Researcher: The binder covers a mostly helical surface of an NAD/NADP octopine/nopaline dehydrogenase family protein, where hydrophobic and charged side chains mix.

The target is KSYLTESFRTIKELYPYIVKEESLWKTNLENGKPEVHPGQTLLNVGRIDYADEFALYKEGITPHTVKLLHAVELERLSLGRKLGFELNTAKGARIERGYLSNDDEDEPLNKLFNTSPVFSQINGPNEVENRYLTEDIAYGLVLWSSLGKVIGVPTPNIDAIIVIASTILERDFYTEGLTVESLGLEKLGLE

The starting binder, a three-helix minibinder, is SDDEDEIEEALEEFRELLEENPGGDNSRGAAAYFIFQSLSFEDDAGYELARRALDVWKEWRRRR

The predicted pose of the binder on its target:
């Protein structure tokens, strides 16, 4: 039985009564993919173009590339704080879910990704135009950028990733993407 | 395919949710809830559903 259909029947039963936008934003901002996939893939496009195989988590997240991840992480955390939430760090969230070892909490995140039995076995992306770069930008980073504009939180590294990816893929992710405006949520300050 | 059938079923649930909550604020809440939930699945089907739900929502808003 499809988890998609069953999950949305449950949502339908609950939604007519009470849904608070704050809980939706906290859940969205706890999504770990947009802070990792787009920027790390972007910093590895030359490798992806030339390699027969590429494993982002095992070899593409490195001491220098991870600094972009942490810059995006800080922007995500700032969005959360502005809305009144204390969001999980990138490392903390994955330790809590059991995807990274708590025994090595002091190790740099790139090393934990490189050696993780969960993450290090993930293959790809093997093409530049892939969901790590396209979907996580259009439905992740663009949404976060548009939120930042509405609530007054700067997202310069998020925007840099969106712009560069738009350039190399010859697409306008700001137009394609999910935004606060496309949802009609421009009045977030009213919550 | 099986993924397409599941996505189409979920989109029909979304359309029904919008019809049941037609007021401006209620429909925006319904759309945000459905789309953010689709994204929370963190898989290919979830993103595809979110993309198509956004198209449904944009058309629904246009008609008002």
């Amino acid at each position: 039985k499809s988890y998609l259909t069953e999950s949305f029947r449950t949502i339908k039963e609950l939604y007519p009564y009470i849904v608070k936008e704050e809980s939706l934003w906290k859940t969205n901002l706890e999504n770990g993919k947009p802070e990792v996939h787009p920027g790390q893939t972007l910093l590895n496009v030359g490798r992806i173009d030339y390699a027969d195989e590429f494993a982002l988590y095992k070899e593409g997240i490195t001491p220098h590339t991870v600094k972009l991840l942490h810059a995006v992480e800080l922007e995500r955390l700032s969005l959360g704080r502005k809305l009144g939430f204390e969001l999980n760090t990138a490392k903390g969230a994955r330790i809590e879910r059991g995807y990274l070892s708590n025994d090595d909490e002091d190790e740099p995140l790139n090393k934990l990704f490189n050696t993780s039995p969960v993450f290090s076995q993930i293959n790809g992306p093997n093409e530049v135009e892939n969901r790590y770069l396209t979907e996580d930008i259009a439905y992740g980073l663009v949404l976060w950028s548009s939120l930042g504009k509405v609530i007054g939180v700067p997202t310069p590294n998020i925007d840099a990733i969106i712009v560069i990816a738009s350039t190399i893929l010859e697409r306008d992710f700001y137009t394609e993407g999910l935004t606060v405006e496309s949802l009609g949520l421009e009045k977030l300050g009213l919550e | 395919s099986d993924d397409e059938d599941e996505i189409e079923e979920a989109l029909e649930e979304f359309r029904e949710l919008l019809e049941e909550n037609p007021g401006g604020d209620n429909s925006r809440g319904a759309a945000a809830y459905f789309i953010f939930q689709s994204l929370s699945f963190e898989d290919d089907a979830g993103y595809e559903l979110a993309r198509r739900a956004l198209d449904v929502w944009k058309e629904w808003r246009r008609r008002r």

Modeller: The structures are computed, and every verdict on binding is a prediction from a modelled interface, not a measurement.

Researcher: What happens with E6R, A32G and Y47F together?

Modeller: Binder Glu6 grazes the target's first helix, Ala32 touches target Leu185, and Tyr47 lies against Glu135 and Tyr139, hydrogen-bonding to Asp136. The design ranks far worse, with no reliable pose. Losing the hydroxyl or loosening helix 2 with glycine could contribute, but neither is isolated.

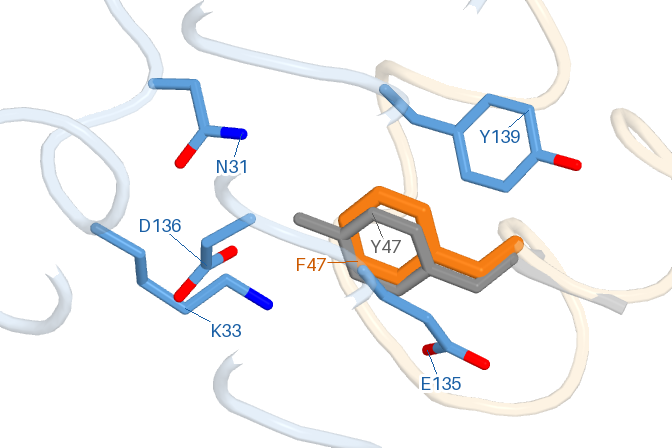
Y47F near target Glu135, Asp136 and Tyr139, with the old side chain gray, the new orange and target residues blue. Each close-up shows one of several predicted models, with close polar atoms joined by dashes; only those that persist from model to model count as bonds in the text.

Researcher: And F36Y?

Modeller: Phe36, on binder helix 2, nestles among target Leu24, Trp25, Asn28, Leu143 and Leu183. The mutation is predicted to be very damaging, leaving placement uncertain. This largely hydrophobic pocket probably cannot accommodate the hydroxyl.

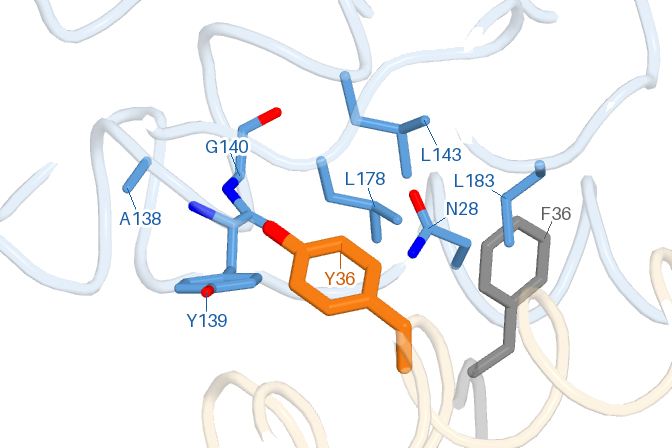
F36Y laid onto the earlier pose, near target Asn28, Leu143 and Leu183.

Researcher: What about E16Q with S38L?

Modeller: Binder Glu16 forms a salt bridge with target Lys12, and Ser38 brushes Phe8. This design is far inferior by the score and has no dependable pose. Lost charge pairing or crowding by leucine might be responsible.

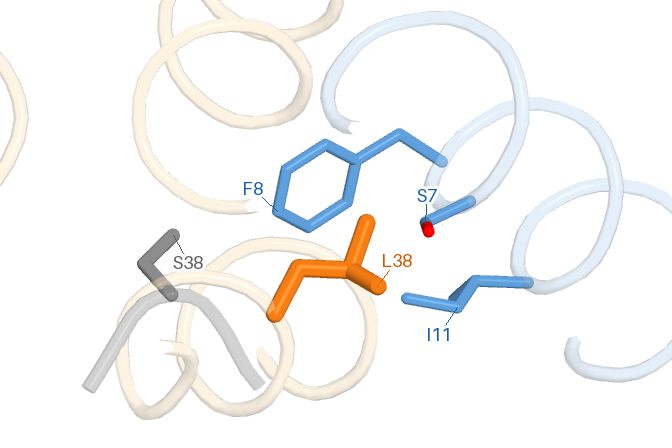
S38L laid onto the earlier pose, near target Ser7, Phe8 and Ile11.

Researcher: How does L39Y fare?

Modeller: Leu39, on binder helix 2, rests against target Tyr139. The design ranks worse. The new tyrosine reaches Glu135 and hydrogen-bonds to Asp136, while binder Tyr47 loses that bond, suggesting that the two compete.

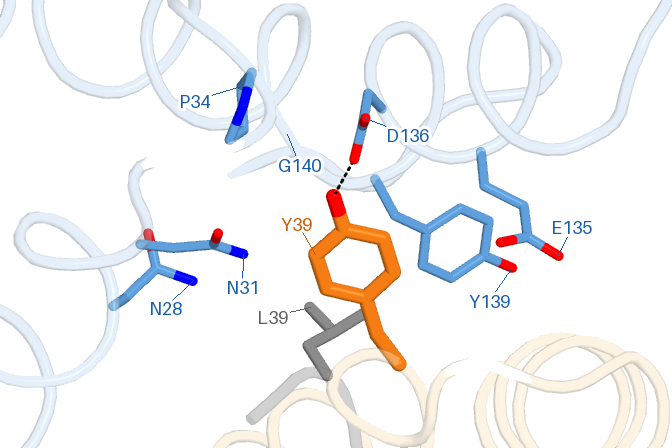
L39Y near target Glu135, Asp136 and Tyr139.

Researcher: And E6I, I35T and S38H?

Modeller: Binder Ile35 contacts target Leu178, while Glu6 and Ser38 only skim the target's first helix. The combination is inferior by the score. The binder sits differently, with His38 meeting target Glu30 and Arg97, Thr35 making little contact and Ile6 nothing steady. That shift obscures each mutation's effect.

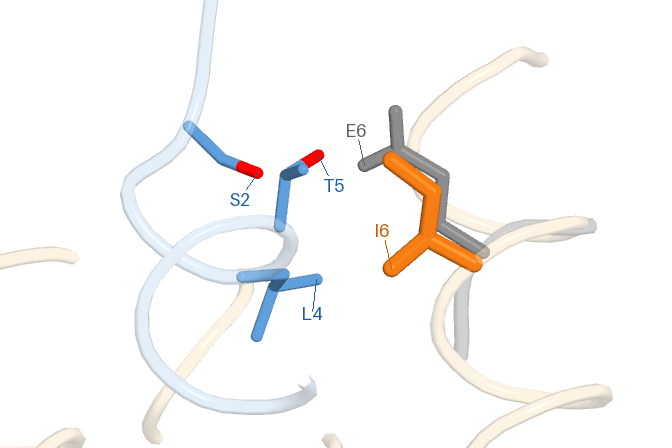
E6I near target Ser2, Leu4 and Thr5, with the old binder laid onto the new pose.

Researcher: What about S38T, R51T and W57L?

Modeller: Binder Ser38 borders target Phe8. On helix 3, Arg51 pairs with target Glu135 and touches Tyr139, while Trp57 contacts Leu183 and hydrogen-bonds to Ser182's backbone. The set is predicted to be damaging, and no trustworthy pose emerges. Shortening both helix 3 residues plausibly removes useful polar contacts.

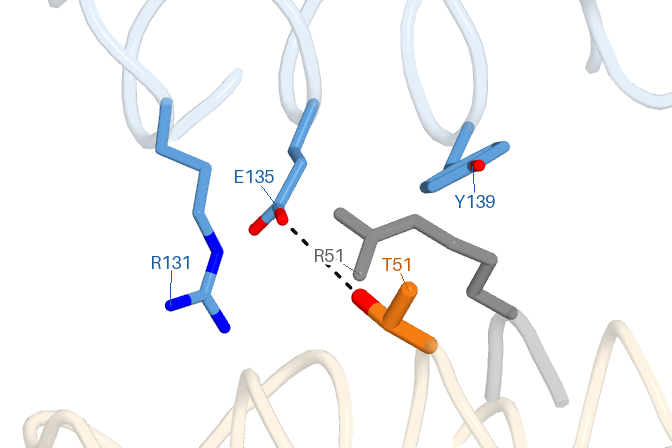
R51T near target Arg131, Glu135 and Tyr139.

Researcher: And E13D with A32R?

Modeller: Binder Glu13 pairs with target Lys12, and Ala32 touches Leu185. The design ranks worse. Arg32 gains a salt bridge to target Glu21, but the shorter Asp13 hardly reaches Lys12, and binder Arg28 loses its bond to Gly184. The gain apparently fails to cover the losses.

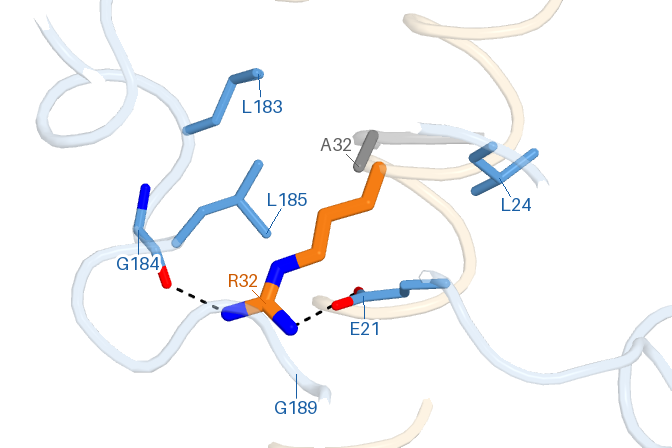
A32R near target Glu21, Leu24 and Leu185.

Researcher: What does R28E do?

Modeller: Arg28, early in binder helix 2, hydrogen-bonds to the backbone of target Gly184. Reversing its charge is predicted to be damaging. Glutamate only grazes that loop, probably because it cannot donate a hydrogen bond to a carbonyl.

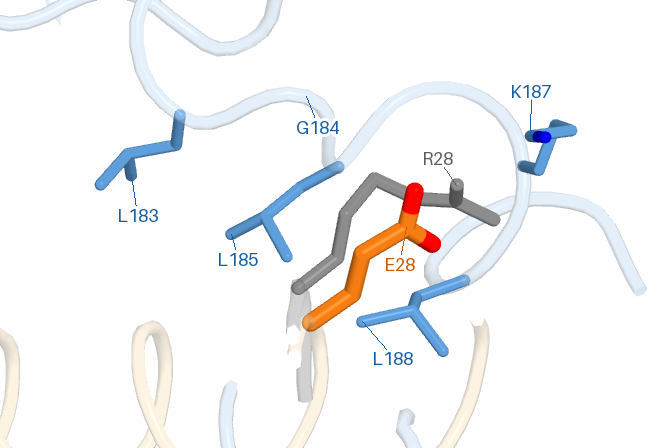
R28E near target Gly184, Leu185 and Lys187.

Researcher: How about E20A, F41Y and R51V?

Modeller: Binder Glu20 and Arg51 form salt bridges with target Lys12 and Glu135 respectively, and Phe41 lies against Leu4 and Ser7. By the score, the design is inferior. Tyr41 adds a hydrogen bond to Ser7 and Val51 still touches Tyr139, but both bridges vanish, which may matter more.

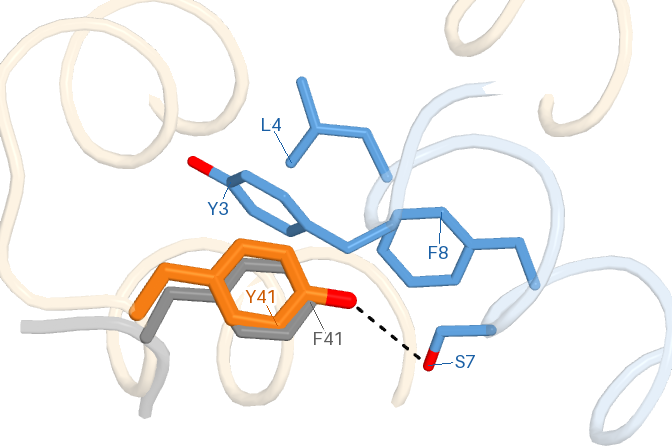
F41Y near target Tyr3, Leu4 and Ser7.

Researcher: And F36H with L54M?

Modeller: Binder Phe36 fills the pocket beside target Trp25, and Leu54 touches Leu178. The pair ranks far worse, without a credible pose. Polar histidine may suit that pocket poorly, though methionine's share is unknown.

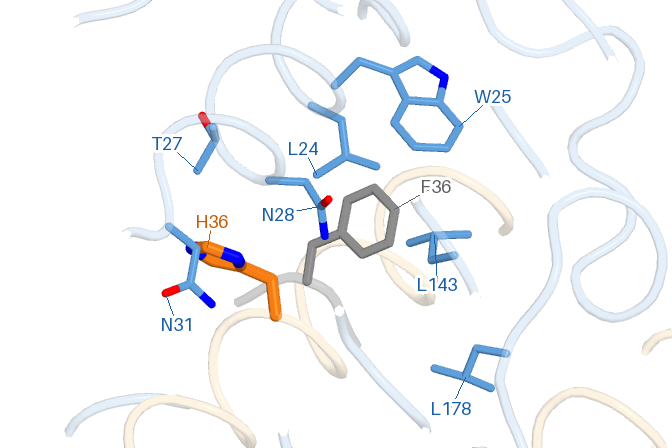
F36H near target Leu24, Trp25 and Leu143.

Researcher: What about E6Q, F36W and L39I?

Modeller: Binder Glu6 is peripheral, Phe36 occupies the pocket, and Leu39 meets target Tyr139. Together the mutations are predicted to be severely damaging, and placement is unreliable. Tryptophan's bulk or isoleucine's branching could disturb the fit of helix 2.

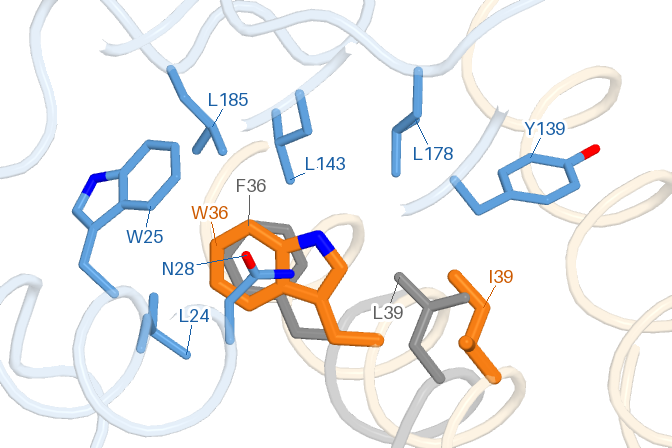
F36W and L39I near target Trp25, Tyr139 and Leu143.

Researcher: And L54H?

Modeller: Leu54, on binder helix 3, contacts target Leu178. The design ranks better and becomes the incumbent. Histidine keeps that contact while touching and hydrogen-bonding to both Tyr139 and Ser182. A polar ring seems to suit a hydrophobic spot flanked by hydroxyls.

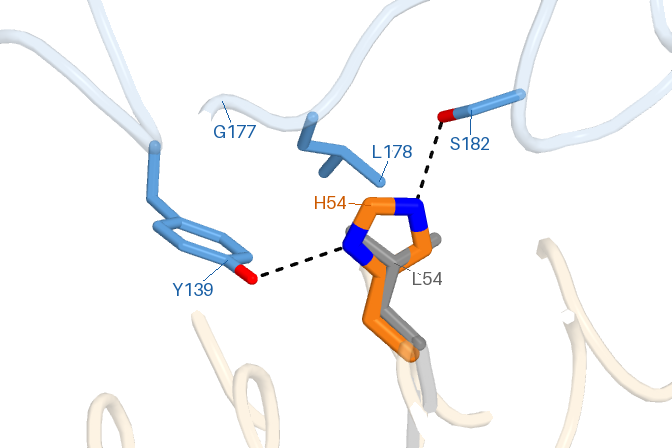
L54H near target Tyr139, Leu178 and Ser182.

Researcher: What does N26D do on that background?

Modeller: Binder Asn26 touches target Tyr15 and makes a backbone hydrogen bond to it. The mutation is predicted to be tolerated, ranking about level, so the incumbent stays. Aspartate keeps the bond, presumably because it depends little on the side chain.

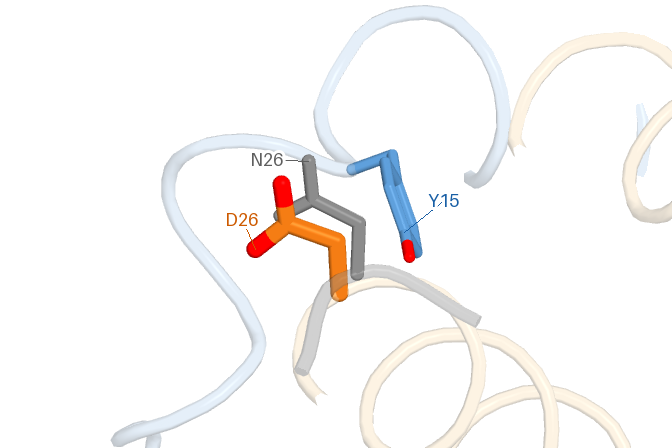
N26D beside target Tyr15.

Researcher: And L39N?

Modeller: Binder Leu39 leans on target Tyr139. The design ranks worse than the incumbent. Asparagine retains that contact and adds hydrogen bonds involving Lys33 and Tyr139, but binder Trp57 loses its bond to Ser182. As with tyrosine, new polar contacts seem a poor trade for leucine's fit.

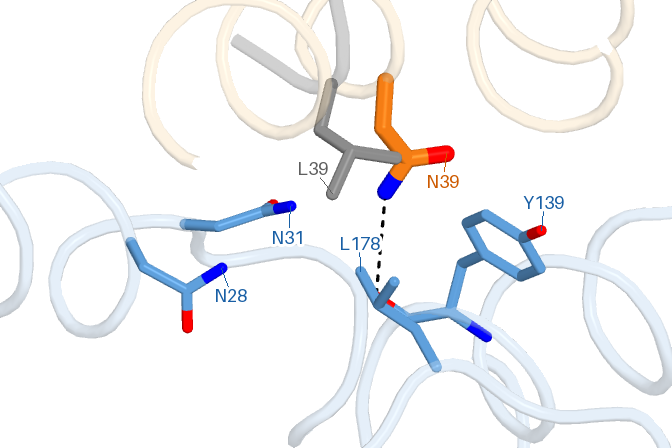
L39N near target Asn28, Asn31 and Tyr139.

Researcher: What about F36W alone?

Modeller: Binder Phe36 sits among target Leu24, Trp25, Leu143 and their neighbours. Its replacement is far inferior by the score. Tryptophan still occupies the pocket, touching Leu185 instead of Leu183, but binder His54 loses its hold on Tyr139. The larger ring probably disturbs the surrounding fit.

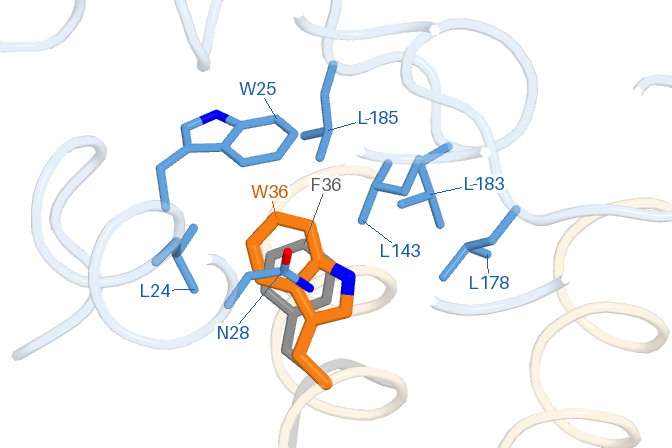
F36W near target Leu24, Trp25, Leu143 and Leu185.

Researcher: And I35M, Y47R and E48D?

Modeller: Binder Ile35 touches target Leu178, Tyr47 now hydrogen-bonds to Asn31 and lies against Glu135 and Tyr139, and Glu48 has no steady partner. The design ranks far worse. Met35 shifts to Leu183, Arg47 pairs with Asp136 but leaves Tyr139, and Asp48 makes only slight contact. Lost packing may outweigh the new charge pairing.

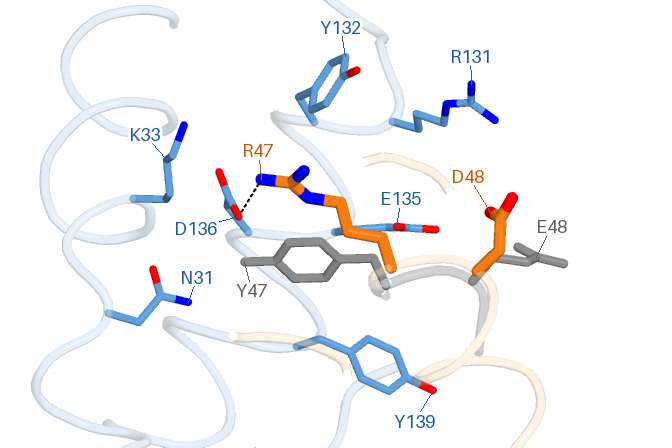
Y47R and E48D near target Arg131, Glu135, Asp136 and Tyr139.

Researcher: How do E13I and A32M fare?

Modeller: Binder Glu13 only brushes target Lys12 in the incumbent, and Ala32 touches Leu185. The pair is predicted to be advantageous and is carried forward. Met32 spreads across target Glu21, Leu24, Trp25, Leu183 and Leu185, while binder Arg28 trades its Gly184 bond for a salt bridge to Glu21. Ile13 has no steady contact, so methionine filling hydrophobic space is the likelier cause, though it is not isolated.

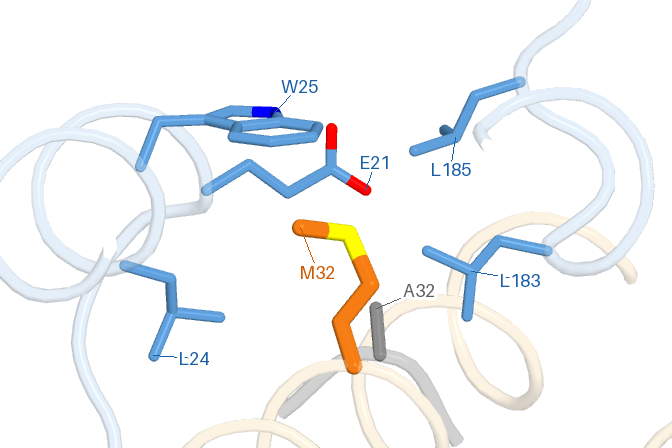
A32M near target Glu21, Leu24, Trp25, Leu183 and Leu185.

Researcher: And N21L, N26D and E48R?

Modeller: In the incumbent, none of these binder residues holds a steady target contact. The design is superior by the score and takes over. Leu21, in a loop, and Asp26 both settle against target Tyr15, with Asp26 making a backbone hydrogen bond, while Arg48 finds no lasting partner. Covering the aromatic ring may help, but the credit cannot be divided, and N26D alone was neutral earlier.

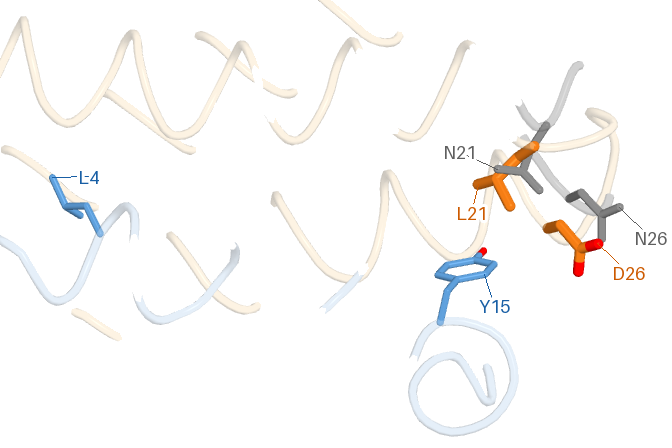
N21L and N26D with target Leu4 and Tyr15.

Researcher: Which design is best overall?

Modeller: That one, carrying E13I, N21L, N26D, A32M, E48R and L54H. It ranks far better than the start, with a confidently predicted interface.

Its sequence is SDDEDEIEEALEIFRELLEELPGGDDSRGAAMYFIFQSLSFEDDAGYRLARRAHDVWKEWRRRR

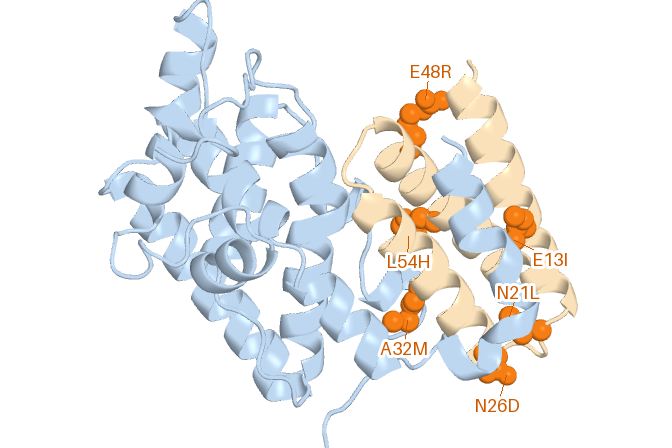
The final complex, with the target pale blue, the binder pale orange and side chains that differ from the start as orange spheres.

Researcher: What does this target want from a binder?

Modeller: The predictions favor a closely fitted hydrophobic centre on binder helix 2: phenylalanine at 36 in the pocket by target Trp25, leucine at 39 against Tyr139, and probably methionine at 32 and isoleucine at 35. Around it, they favor histidine at binder position 54 between target Tyr139 and Ser182, arginine at 28, and possibly leucine at 21 over Tyr15.

Evidence from combined mutations more tentatively supports keeping binder Tyr47, Arg51 and Trp57, with Glu16 and Glu20 facing target Lys12. Avoid larger or more polar rings at 36, polar replacements at 39 and glutamate at 28. An added hydrogen bond or salt bridge often fails to improve predicted binding when existing contacts are lost with it.